# Side-chain replacements in a minibinder against an archaeal CRM domain

A glutamate on one helix of the target met three binder side chains at once: a leucine, an arginine and a tyrosine. The target was a CRM domain-containing protein from unclassified Candidatus Bathyarchaeota, and the binder had 68 residues.

Target sequence: MTIPLEKLRRLRAQAHGLKPLVQIGKEGVTEAQVETIKRHLDHHELIKVKFNEHKDQRRELSAIIAEKTGSEQVSLTGNTLTLYRANPDPAKRKVSP

Starting binder: HHSSKEEAILEFMLEIVRARREILRAMLKKLRNSKDNSKSNKKAYKKVAKEYAKMADLQFAISDALLQ

That glutamate, Glu67, lay in a site spanning two target helices, a strand and the N-terminal tail, contacted by two binder helices. All structures and outcomes here were computed predictions of binding, not measurements. Each variant was compared with its parent, the best design up to that point.

Variant 1. Glutamate 22 to glutamine and lysine 29 to methionine in helix 1, with lysine 50 to glutamate and tyrosine 52 to phenylalanine in helix 2, weakened predicted binding. In the parent, Glu22 hydrogen-bonded to target Thr2, Lys29 grazed target Glu67, and Lys50 and Tyr52 rested on target Glu60 and Ala63. The variant had no reliable pose. A new acid beside target Glu60 may have been repelled, but no replacement was tested alone.

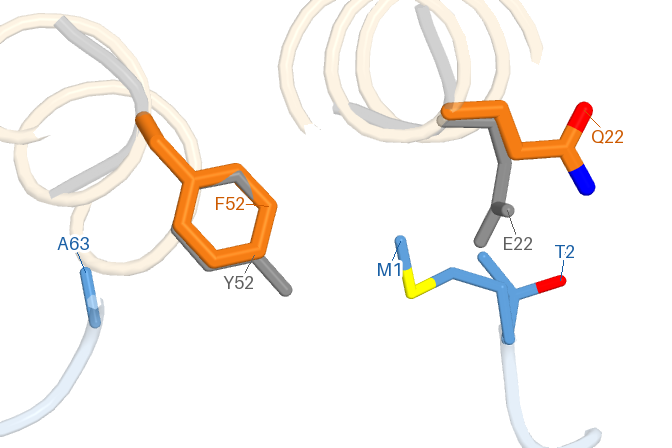
Glutamate 22 to glutamine and tyrosine 52 to phenylalanine near target Met1, Thr2 and Ala63, with old side chains gray, new ones orange and target residues blue. Throughout, dashed lines are the polar contacts of just the one model drawn; the discussion ignores those that don't recur across predictions.

Variant 2. Lysine 46 to arginine, in helix 2, left predicted binding about the same. Both positively charged side chains only brushed target Glu60, and the parent was retained.

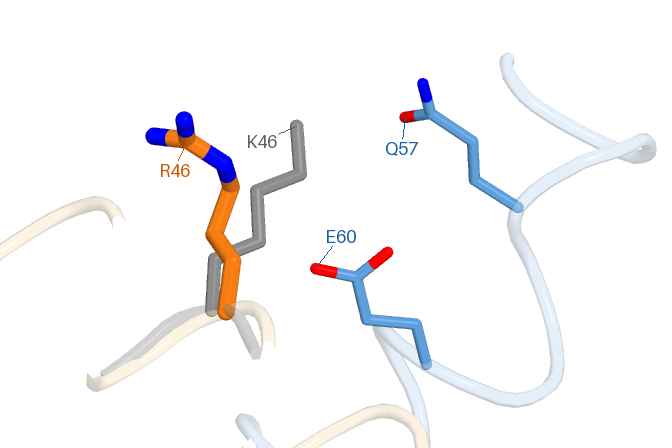
Lysine 46 to arginine, with target Gln57 and Glu60.

Variant 3. Alanine 53 to phenylalanine, in helix 2, was disfavored by the calculation. The alanine methyl had sat against target Arg59, and the variant could not be placed with confidence. The space probably could not accommodate an aromatic ring.

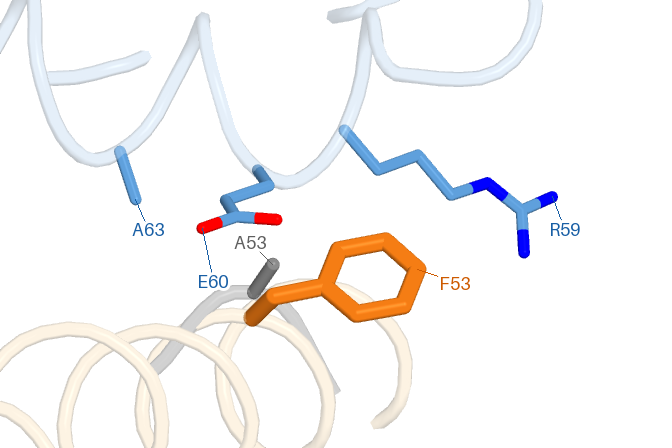
Alanine 53 to phenylalanine, with target Arg59, Glu60 and Ala63.

Variant 4. With leucine 28 to isoleucine in helix 1, the binder was predicted to bind much more weakly. Leu28 had lain against target Glu67, and its isomer gave no dependable pose. Isoleucine branches next to the backbone, which may have spoiled the local fit or the helix itself.

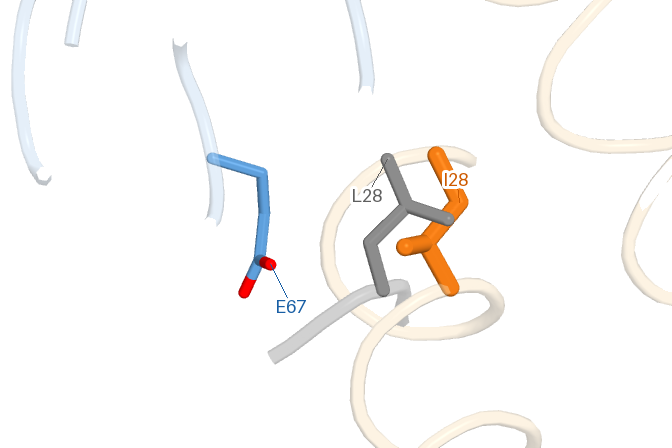
Leucine 28 to isoleucine, with target Glu67.

Variant 5. The calculation disfavored arginine 32 to phenylalanine in helix 1 combined with phenylalanine 60 to histidine, serine 63 to isoleucine and leucine 67 to isoleucine in helix 2. Arg32 had formed a salt bridge with target Glu67, and Phe60 had covered target Leu8, Arg12, Gln73 and Val74. Ser63 had grazed target Leu5, while Leu67 touched it and target Arg9. No convincing pose remained, plausibly because a charge pair and nonpolar packing were disturbed together.

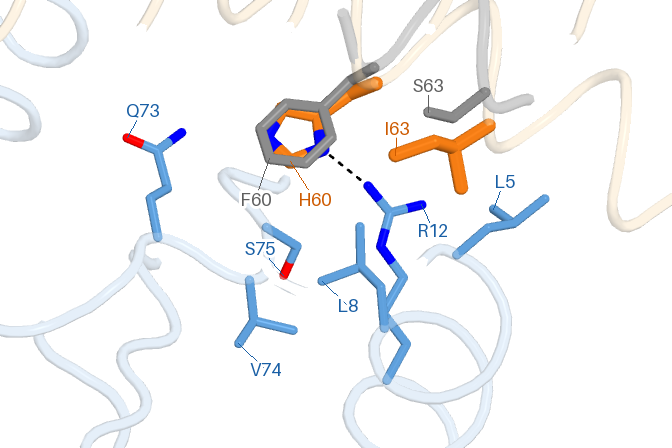
Phenylalanine 60 to histidine and serine 63 to isoleucine, with target Leu5, Leu8, Arg12 and Gln73 to Ser75.

Variant 6. Glutamine 59 to asparagine, in helix 2, gave a design predicted to bind much more tightly, and it became the parent. Gln59 had only grazed target Thr2, and the shorter amide made no persistent contact. Elsewhere, Leu14 settled on target Leu5 and Arg25 on target Glu67, while Glu22 and Tyr45 each lost a hydrogen bond and Arg32 lost some packing. These shifts did not clearly explain so large a gain.

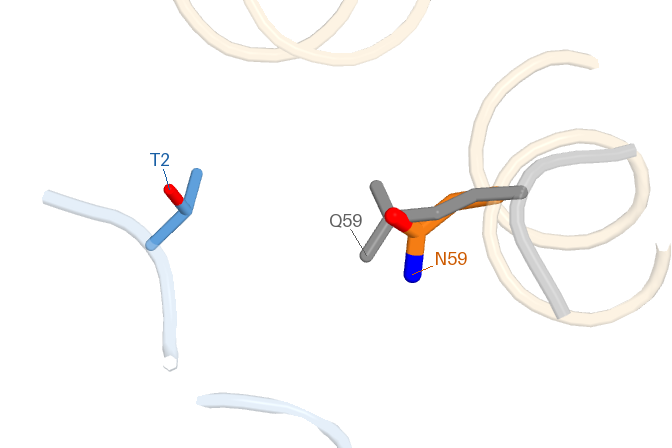
Glutamine 59 to asparagine, with target Thr2.

Variant 7. Arginine 18 to glutamine, leucine 28 to methionine and arginine 32 to phenylalanine in helix 1, plus lysine 50 to tyrosine in helix 2, greatly weakened predicted binding. Arg18 had held the target's tail at Thr2 and Ile3, Leu28 and Arg32 had met target Glu67, and Lys50 had met target Glu60. The pose became uncertain. Removing three positive charges, two of them beside target acids, was a possible cause.

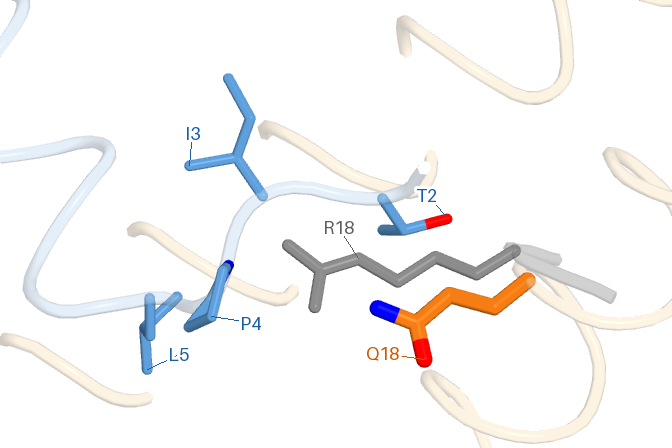
Arginine 18 to glutamine, with target Thr2 to Leu5.

Variant 8. Arginine 18 to asparagine, in helix 1, made little difference to predicted binding and was not kept. Asparagine still touched target Thr2 but lost the hydrogen bond to the backbone of target Ile3. A new salt bridge from Arg21 to target Glu72 and a restored hydrogen bond from Glu22 to target Thr2 may have compensated.

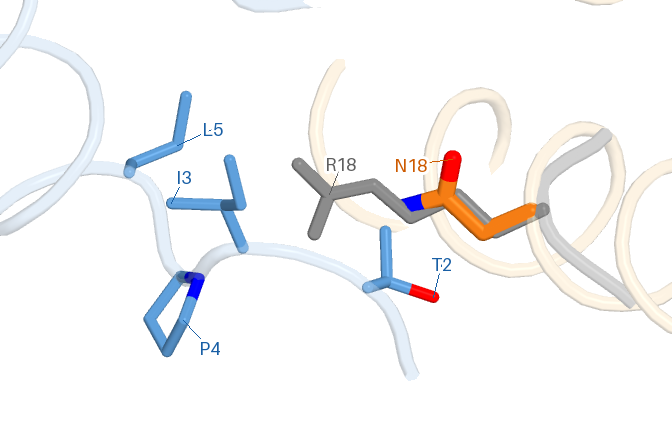
Arginine 18 to asparagine, with target Thr2 to Leu5.

Variant 9. Arginine 32 to glycine in helix 1, with alanine 56 to proline, phenylalanine 60 to methionine and leucine 67 to phenylalanine in helix 2, was strongly disfavored by the calculation. The replacements removed the partner of target Glu67, the ring lying along target Gln73 to Ser75, and the leucine on target Leu5 and Arg9. Ala56 had scarcely reached target Gln73, but proline there, like glycine at 32, could have destabilized a helix. No reliable pose emerged.

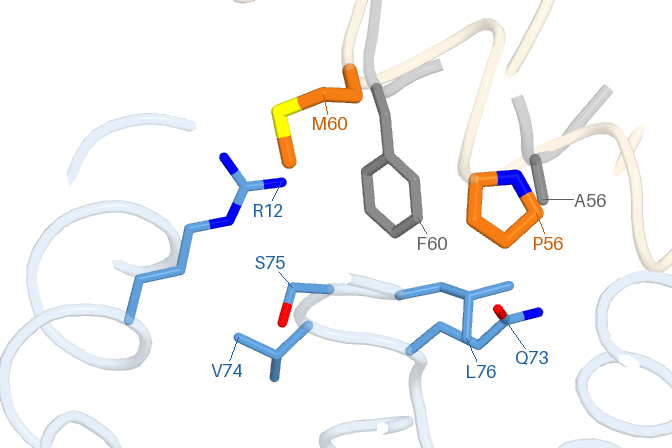
Phenylalanine 60 to methionine and alanine 56 to proline, overlaid on the parent's pose, with target Arg12 and Gln73 to Leu76.

Variant 10. A design with glutamate 22 to arginine in helix 1, and alanine 49 to valine, asparagine 59 to methionine and leucine 67 to methionine in helix 2, was predicted to bind more tightly. It became the parent. Arg22 gave up the glutamate's hydrogen bond to target Met1 but removed a like charge near target Glu72. Val49 reached target Glu60 as well as Ile64, while Met59 only brushed target Gln73. Flexible Met67 kept target Leu5 and Arg9, added target Leu8, and made a backbone hydrogen bond with target Arg9. Leu14, Tyr45 and Lys50 lost packing. Reduced repulsion and broader nonpolar contact may both have helped, though no replacement was isolated.

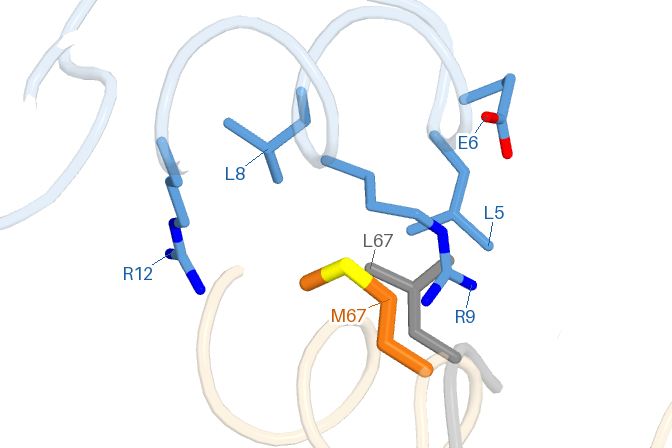
Leucine 67 to methionine, with target Leu5, Leu8, Arg9 and Arg12.

Variant 11. Valine 49 to isoleucine, phenylalanine 60 to leucine, serine 63 to glycine and methionine 67 to aspartate, all in helix 2, were together strongly disfavored by the calculation. Ile49 added contact with target Ala63, Leu60 shifted toward target Leu76, and position 63 remained marginal. Asp67 paired with target Arg12 but abandoned target Leu5, Leu8 and Arg9, and Ala53 left target Arg59. The new salt bridge apparently did not offset the lost packing or a more flexible helix.

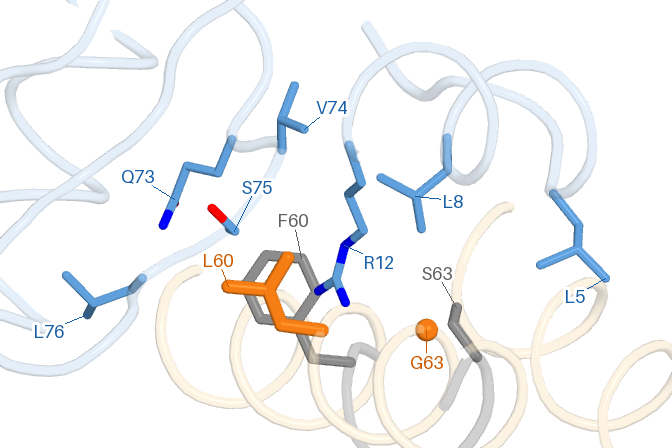
Phenylalanine 60 to leucine and serine 63 to glycine, with target Leu8, Arg12 and Gln73 to Leu76.

Variant 12. Predicted binding was much weaker after arginine 18 to methionine and arginine 25 to aspartate in helix 1, with aspartate 64 to leucine and methionine 67 to glutamine in helix 2. Arg25 had paired with target Glu72 and hydrogen-bonded to the backbone of target Ala66 and Ser71, so an acid there was probably repelled. The groups linking Arg18 to target Ile3 and Asp64 to target Arg12 also disappeared, and a polar amide replaced the methionine on target Leu5 and Leu8. No pose was trustworthy.

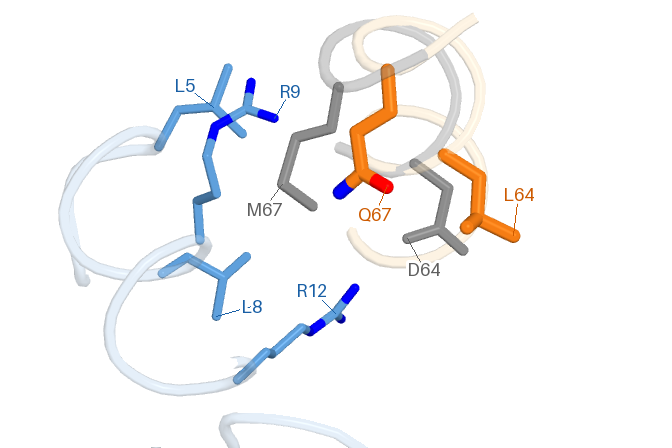
Methionine 67 to glutamine and aspartate 64 to leucine, overlaid on the parent's pose, with target Leu5, Leu8, Arg9 and Arg12.

Variant 13. Arginine 21 to glutamine and leucine 28 to alanine in helix 1, with aspartate 57 to serine and leucine 66 to glycine in helix 2, gave weaker predicted binding. Position 21 lost a faint contact with target Gln73, while Ala28 still touched target Glu67. Ser57 could not keep the salt bridge to target Arg59. Gly66 exchanged packing on target Leu5 for a backbone hydrogen bond with target Arg9, and Met67 also left target Leu5. New contacts from Glu7, Glu11 and Leu14 seemingly failed to cover these losses.

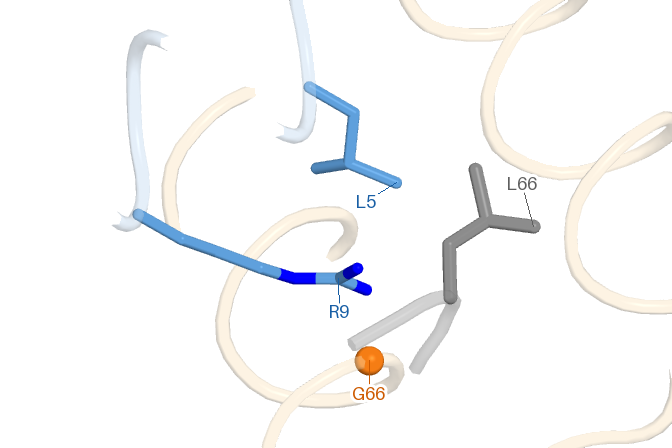
Leucine 66 to glycine, with target Leu5 and Arg9.

Variant 14. The calculation was essentially indifferent to lysine 43 to glutamate in helix 2, and the parent stood. Neither residue made lasting contact with the target, which probably explained why reversing the charge mattered so little.

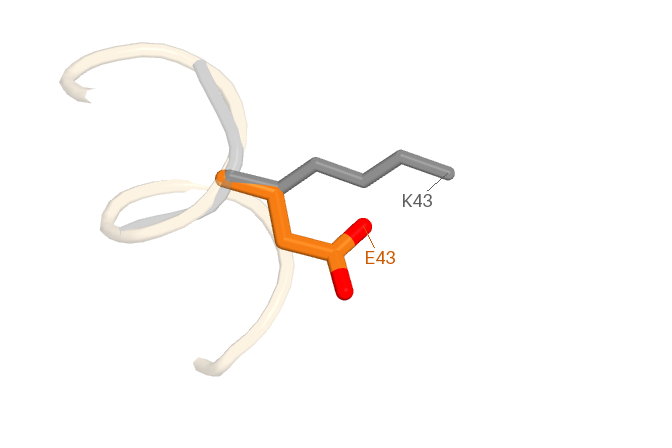
Lysine 43 to glutamate, with no target residue close enough to be drawn.

Variant 15. Arginine 25 to serine in helix 1, with lysine 50 to tyrosine, alanine 56 to threonine and aspartate 57 to phenylalanine in helix 2, was predicted to bind far more weakly. Lys50 and Ala56 had only skimmed the target, whereas Arg25 and Asp57 had paired with target Glu72 and Arg59. No confident placement was found, and loss of both salt bridges was a likely contributor.

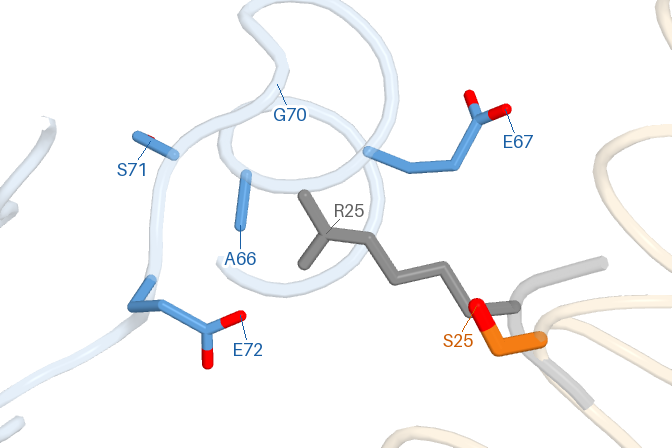
Arginine 25 to serine, with target Ala66, Glu67, Ser71 and Glu72.

Variant 16. The calculation strongly disfavored arginine 18 to glutamine and leucine 28 to alanine in helix 1, combined with lysine 50 to asparagine and phenylalanine 60 to leucine in helix 2. Gln18 kept target Thr2 and Ile3 but lost Pro4, while positions 28 and 50 retained their partners. Leu60 touched only target Ser75, where the ring had also covered target Gln73 and Val74. Arg25, Val49 and Met67 each lost a contact, although Lys29, Arg32 and Tyr45 gained ones with target Glu67. Reduced coverage of the strand may have contributed.

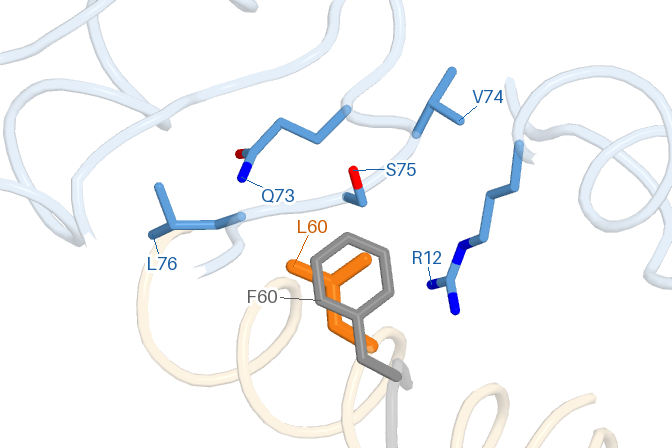
Phenylalanine 60 to leucine, with target Arg12 and Gln73 to Leu76.

Variant 10 was the best design overall, with a confidently modelled interface and much tighter predicted binding than the start. It carried glutamate 22 to arginine, alanine 49 to valine, glutamine 59 to methionine (by way of asparagine) and leucine 67 to methionine.

Final binder: HHSSKEEAILEFMLEIVRARRRILRAMLKKLRNSKDNSKSNKKAYKKVVKEYAKMADLMFAISDALMQ

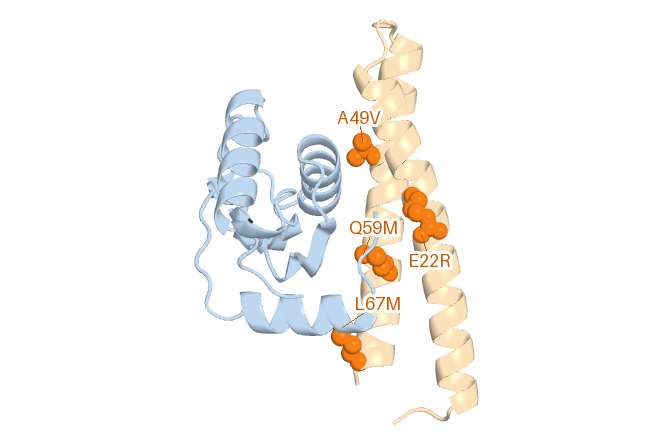
The final complex, with the target pale blue, the binder pale orange and side chains differing from the start as orange spheres.

For this target, the predictions favored complementary charges around close nonpolar packing. The favored binder set Arg25 against target Glu72 and the nearby backbone, Arg32 against target Glu67, Asp57 against target Arg59 and Asp64 against target Arg12. It laid Phe60 along target Gln73 to Ser75, Leu66 and Met67 on the target's first helix, and Val49 and Tyr52 on target Ile64 and Ala63. Binder positions 18, 43 and 46 tolerated the single replacements tried.

The clearest things to avoid, each disfavored alone, were isoleucine in place of Leu28 and phenylalanine in place of the small Ala53. The predictions also argued against breaking the salt bridges, replacing Phe60, making position 67 polar, or putting glycine or proline into the helices, although that evidence came only from combined replacements.